Designing a minibinder against an Allocoleopsis response regulator

The target is an Allocoleopsis response regulator with a CheY-like receiver domain and a winged-helix DNA-binding domain.

Target sequence, possibly a single domain: MKNYSQDLKISTILVIDDNLLFLETLLELLETHGFQVIGSQSGLLGLQLAEEKMPDMIICDIRMPELNGYQVLIKLRQNSLTAKIPLIFITAKPIDQPQKVVQEMGANGYLIKPFSTTQLILTIKAQLETQ

Starting minibinder, the first reference: MEEEIRRIYKKLFKALKENKAKDGSKYIEFLEKLVFIIEKFFSSGDGNEEEMIKKLEKLYEKVKKNQ

Here is the predicted structure of the unmutated complex.
């Protein structure tokens, strides 16, 4: 008999990235690895979706117009409903002051583009385990 | 950038998905290559549109041959 509490719950990942080609392709890649996915092309829509859908994890690009990834993180942490959702950044360039980003701003990690699928999946699983 | 890149991408993504049920490991391999092409092009400061188009077309041909 299947244990209801062990009924394999599918983790939902919200990806926030203004590059549509990358977003669409990354969402499909994550889906092939067994995740449910939600995509947003903007930081503002991403904030709304985070609150409405309560994903298990957020993957967020840093450089976006209007509301960048750092601003998204700050707003997520200030909202009690979303404050504990793990977030990792993805970025094309090394993060200045990565200790500040993780320790002071509350990011849970980051990946530098280009990254391998293995690196991405291992990072996601590590974050989901620490919940 | 535009319309040609988007058109090739759409053809490639459709062909990729047609292979999904037939060869799941190749589908994932091709999808990983597609992610890398997109990451590399948009991560570099001087992405070459013609070079991206060539890489997308080359991947598309590999996907079609696998069908």
């Amino acid at each position: 008999m299947k244990n209801y509490s062990q009924d394999l719950k599918i983790s939902t990942i919200l990806v926030i990235d203004d590059n549509l080609l990358f977003l669409e392709t990354l969402l499909e890649l994550l889906e092939t690895h067994g995740f449910q996915v939600i995509g947003s092309q903007s930081g503002l829509l991403g904030l709304q979706l985070a609150e409405e859908k309560m994903p298990d994890m957020i993957i967020c690009d840093i450089r976006m117009p209007e509301l960048n990834g750092y601003q998204v993180l700050i707003k997520l942490r200030q909202n009690s409903l979303t404050a504990k959702i793990p977030l990792i950044f993805i970025t094309a360039k090394p993060i200045d002051q990565p200790q500040k980003v993780v320790q002071e701003m509350g990011a849970n990690g980051y990946l530098i583009k280009p990254f391998s699928t293995t690196q991405l999946i291992l990072t996601i699983k590590a974050q989901l385990e620490t919940q | 950038m535009e319309e040609e890149i988007r058109r090739i991408y759409k053809k490639l993504f459709k062909a990729l998905k047609e292979n999904k049920a037939k060869d799941g490991s190749k589908y994932i391999e091709f999808l990983e290559k597609l992610v890398f092409i997109i990451e590399k092009f948009f991560s570099s400061g001087d992405g070459n549109e013609e070079e991206m188009i060539k890489k997308l077309e080359k991947l598309y041909e590999k996907v079609k041959k696998n069908q």

All structures and binding effects here are computational predictions, not experimental measurements.

Problem. What happens when I28L swaps one branched hydrophobic side chain for another in the binder's second helix?

Solution. Predicted affinity is about the same, and the reference stays. Leucine rests against target T32 and H33, which isoleucine only grazes, but the closer contact brings no clear benefit.

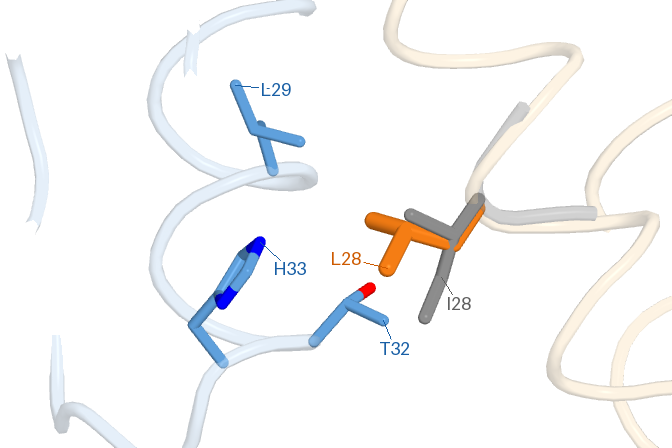
Binder edit I28L, with the old side chain in gray, the new one in orange, and target L29, T32 and H33 in blue. Only one of the repeated predictions is pictured each time, with dashes for its possible hydrogen bonds; the discussion ignores those that don't recur across predictions.

Problem. How does the binder respond to Y9N, which puts a small amide in its first helix?

Solution. It is predicted to bind far more weakly. Tyrosine lies against target L21 and hydrogen-bonds to target T25. Asparagine keeps only the L21 contact, probably because it lacks the reach for T25. New contacts from binder F13 and I28 do not compensate.

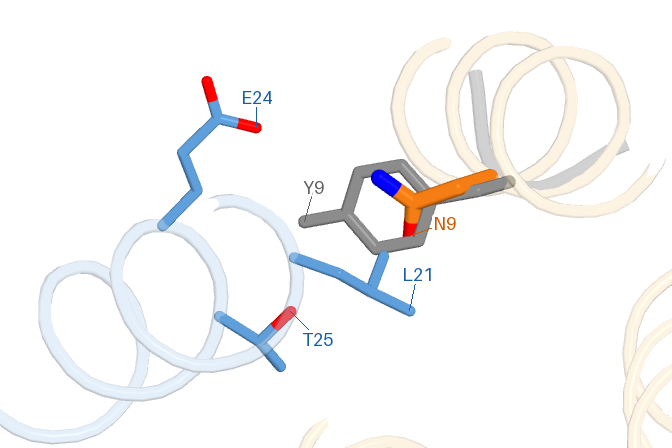
Y9N beside target L21, E24 and T25.

Problem. L34K introduces a positive charge into the second helix. What follows?

Solution. The modelled interaction gets much weaker. Leucine sits against target T25, whereas the lysine design cannot be placed reliably on the target. The cost of partly burying a charge is one possible cause.

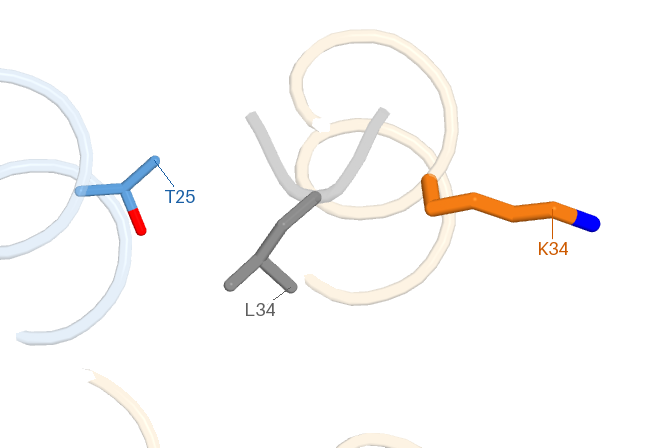
L34K beside target T25.

Problem. What if K17N removes a positive charge from the first helix?

Solution. Predicted affinity decreases. Lysine forms a salt bridge with target E28, which the shorter, neutral asparagine scarcely reaches. Losing that pairing likely outweighs a new contact between binder I28 and target T32.

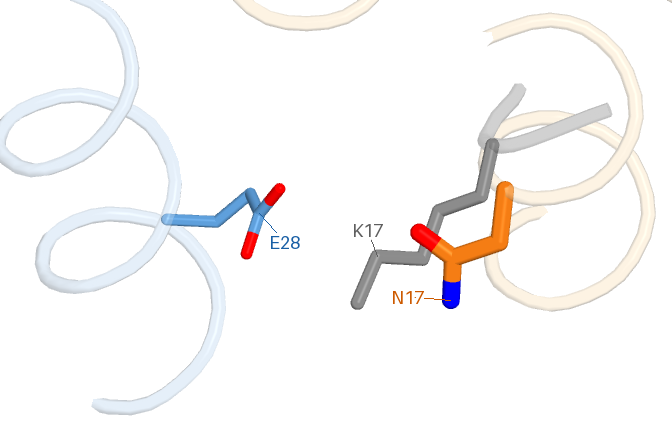
K17N beside target E28.

Problem. How does E32F, an aromatic ring in place of an acid on the second helix, fare?

Solution. It is strongly disfavored by the calculation. Glutamate touches target T117 and hydrogen-bonds to it, a bond that phenylalanine's ring cannot replace. That loss may matter, though the new complex is too uncertain to interpret.

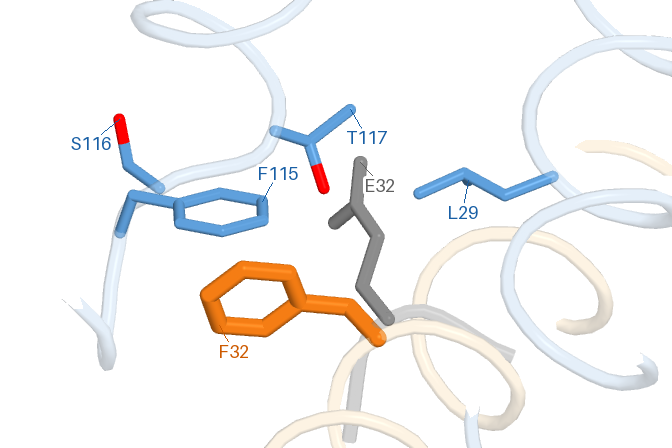
E32F beside target L29, F115, S116 and T117.

Problem. What comes of K20L/L34F, which puts leucine in the first helix and phenylalanine in the second?

Solution. This design is expected to be a much weaker binder. In the reference, binder K20 forms a salt bridge with target E28, and binder L34 meets target T25. With the charge gone and the leucine enlarged, no dependable arrangement emerges. Either edit could be responsible.

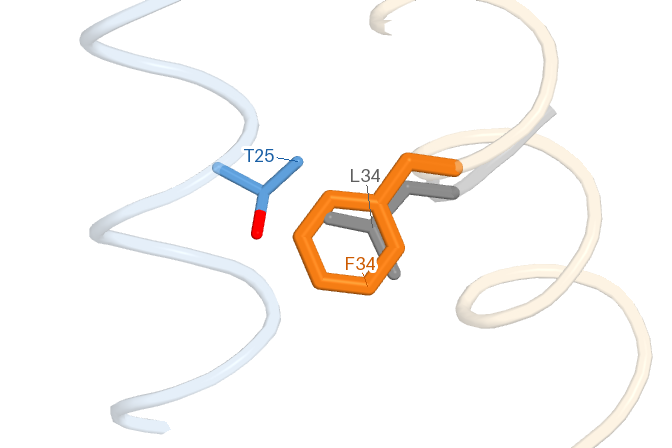
L34F, one edit of the pair, beside target T25.

Problem. What does L34F do alone?

Solution. Predicted affinity decreases sharply, again without a reliable placement, so this edit is damaging even with binder K20 intact. Since lysine also fares badly here, the space against target T25 seems to need leucine's size and shape as well as its hydrophobicity.

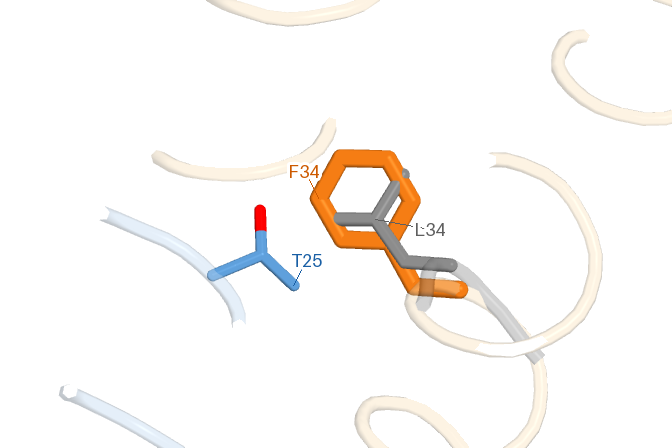
The single edit L34F beside target T25.

Problem. E39Q turns an acid in the second helix into its amide. What is the effect?

Solution. The design is predicted to bind far more tightly and becomes the reference. Both side chains lie against target F22, P114 and F115 and hydrogen-bond to the F115 backbone, so their contacts do not explain the gain. Plausibly, a neutral amide is easier to bury among these nonpolar residues than a charged carboxylate. Binder I28 also gains contact with target T32, but it does so in disfavored designs too.

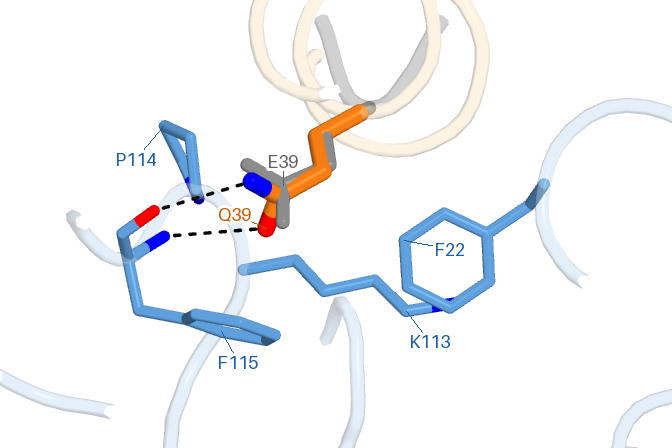
E39Q beside target F22, K113, P114 and F115.

Problem. With Q39 carried forward, what does shortening a second-helix side chain by I38V do?

Solution. The modelled interaction gets weaker. Isoleucine spans target L21, F22 and T25, while valine, one carbon smaller, loses T25. Binder F42 gains contact with target L21, but binder Y9 loses a hydrogen bond to target E24, and binder S43 parts from target K113. The extra carbon appears to help seat the helix.

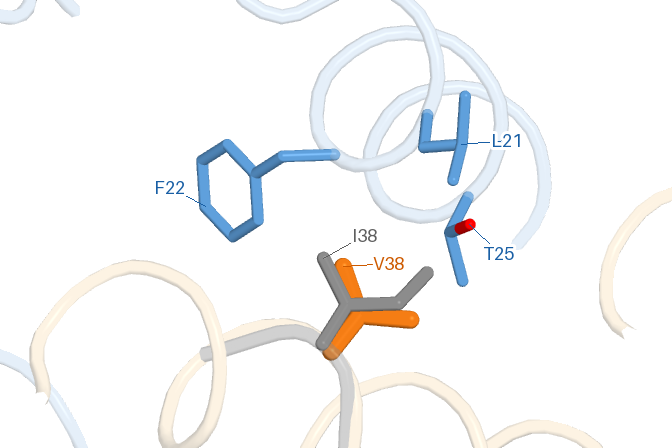
I38V beside target L21, F22 and T25.

Problem. F13G/I28G strips a side chain from each of the first two helices. How does the design compare?

Solution. Predicted affinity is essentially unchanged, and the reference stands. Binder position 13 loses its contact with target E28, while position 28 leaves target T32 and merely brushes target L29. Neither original side chain seems essential, despite touching the target.

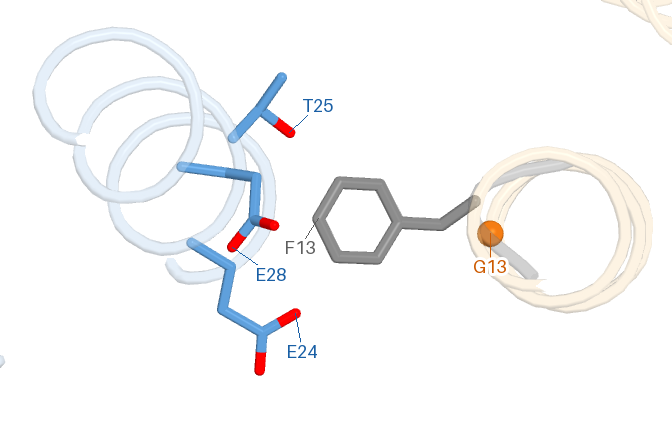
F13G beside target E24, T25 and E28.

Problem. What about K17R/F42H, which keeps a positive charge in the first helix and a ring in the second?

Solution. The pair is disfavored by the calculation. Arginine preserves the salt bridge to target E28, and histidine keeps phenylalanine's contact with target N19 while adding a hydrogen bond to it. These contacts leave the decline unexplained, but they show that an added hydrogen bond need not improve a design.

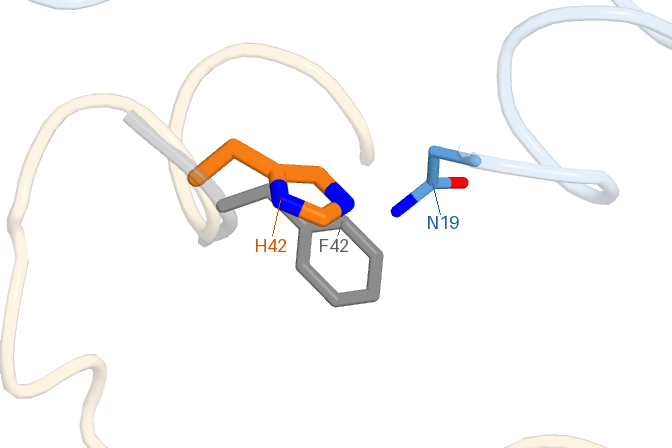
F42H beside target N19.

Problem. What happens with M52F, over in the third helix?

Solution. Predicted affinity increases, and F52 joins Q39 in the reference. Methionine only skims target L21, and phenylalanine has no consistent target contact in this model, so direct contacts offer no explanation. The ring might instead improve packing among the binder's own helices.

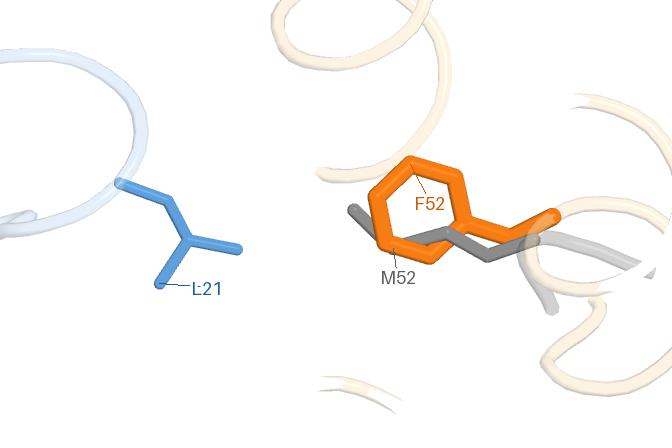
M52F with target L21.

Problem. How does L31M/Q39E fare, adding a flexible methionine and restoring the acid in the second helix?

Solution. It is predicted to bind much more weakly. Binder position 31 keeps target E28 but trades target L29 for T25. Glutamate retains glutamine's contacts with target F22, P114 and F115. The earlier E39Q result points to the restored charge as a likely cause, although methionine may contribute.

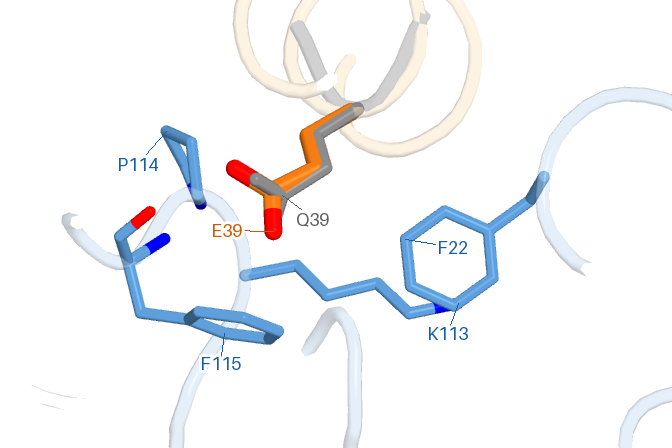
Q39E beside target F22, K113, P114 and F115.

Problem. Y9F/K20S takes a hydroxyl from one first-helix position and a charge from another. What results?

Solution. This design is expected to be a weaker binder. Phenylalanine still meets target L21 but lacks the hydrogen bonds that tyrosine makes in this reference, to target E24, T25 and the L21 backbone. Serine gives up the salt bridge to target E28. Either loss could explain the result, and a new contact between binder F13 and target T25 does not offset it.

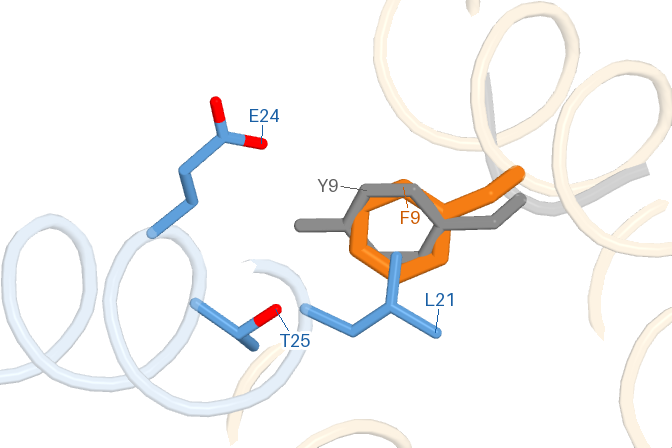
Y9F beside target L21, E24 and T25.

Problem. What does I28Q/V35Y do, bringing an amide and a large ring to the second helix?

Solution. Predicted affinity decreases, even though contacts spread. Glutamine keeps target T32 and adds a hydrogen bond to target H33. Where valine meets target T25 and L29, tyrosine also reaches F22, L26 and F115. Binder K40 and F42 gain target P114 and F22, respectively. Tyrosine may crowd this largely nonpolar patch or bury its hydroxyl unpaired, but its effect is not isolated.

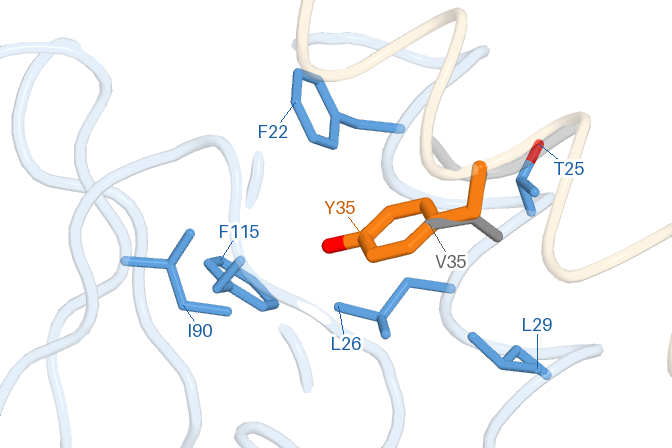
V35Y beside target F22, T25, L26, L29, I90 and F115.

Problem. And V35L/G47P, with leucine in the second helix and proline in a loop?

Solution. The modelled interaction gets stronger, and both edits enter the reference. Leucine keeps valine's contact with target T25, gives up L29 and reaches F22 and L26. Binder E32 also regains its hydrogen bond to target T117. Neither glycine nor proline at position 47 makes lasting contact with the target. Leucine may fit the patch better and proline may stiffen the loop, but the credit cannot be divided.

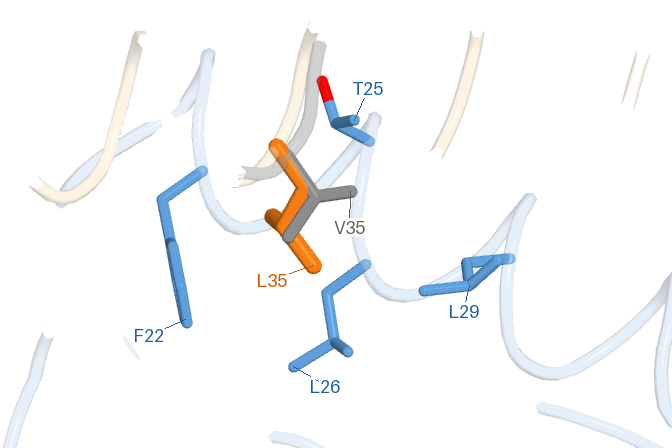
V35L beside target F22, T25, L26 and L29.

Problem. What follows when Y9W/K17R enlarges two side chains in the first helix?

Solution. The design is predicted to bind more weakly. Tryptophan stays against target L21 but hydrogen-bonds to target E24 instead of T25. Arginine fails to keep the salt bridge to target E28, and binder E32 loses its bond to target T117. Since arginine keeps that bridge in K17R/F42H, its behavior seems to depend on its surroundings.

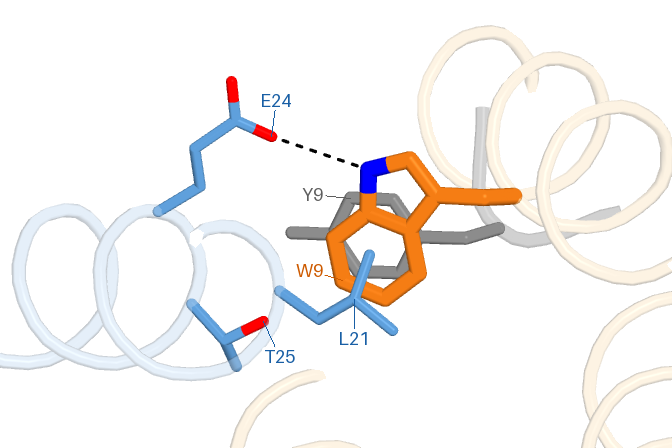
Y9W beside target L21, E24 and T25.

The best design overall carries V35L/E39Q/G47P/M52F and is expected to be a much stronger binder than the start. Its interface is modelled with confidence, and in this complex binder F52 does rest against target L21.

Final sequence: MEEEIRRIYKKLFKALKENKAKDGSKYIEFLEKLLFIIQKFFSSGDPNEEEFIKKLEKLYEKVKKNQ

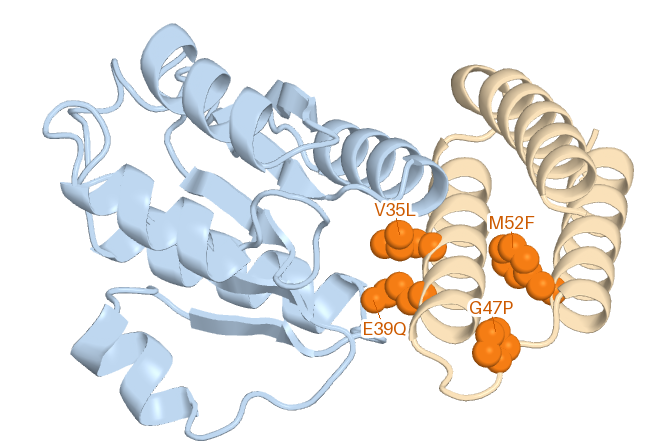
The whole final complex, with the target in pale blue, the binder in pale orange, and side chains that differ from the start as orange spheres.

What, then, does this target want? The predictions favor a helix that lays fitted aliphatic side chains across target L21, F22, T25 and L26: leucine at binder position 34, isoleucine at 38 and leucine at 35, the last tested only alongside the loop proline at 47. The clearest gain comes from neutral glutamine at 39, which hydrogen-bonds to the target F115 backbone without bringing a charge. Phenylalanine at 52 also helps, perhaps indirectly.

Around that core, the predictions favor keeping binder Y9 for target L21 and T25, binder K17 and probably K20 for target E28, and binder E32 for target T117. Binder positions 13 and 28 appear tolerant. The calculations argue against an acid at 39, lysine or phenylalanine at 34, phenylalanine at 32, shorter side chains at 9, 17 and 38, and possibly tyrosine at 35. Throughout, suitable shape and charge seem to matter more to predicted affinity than extra contacts.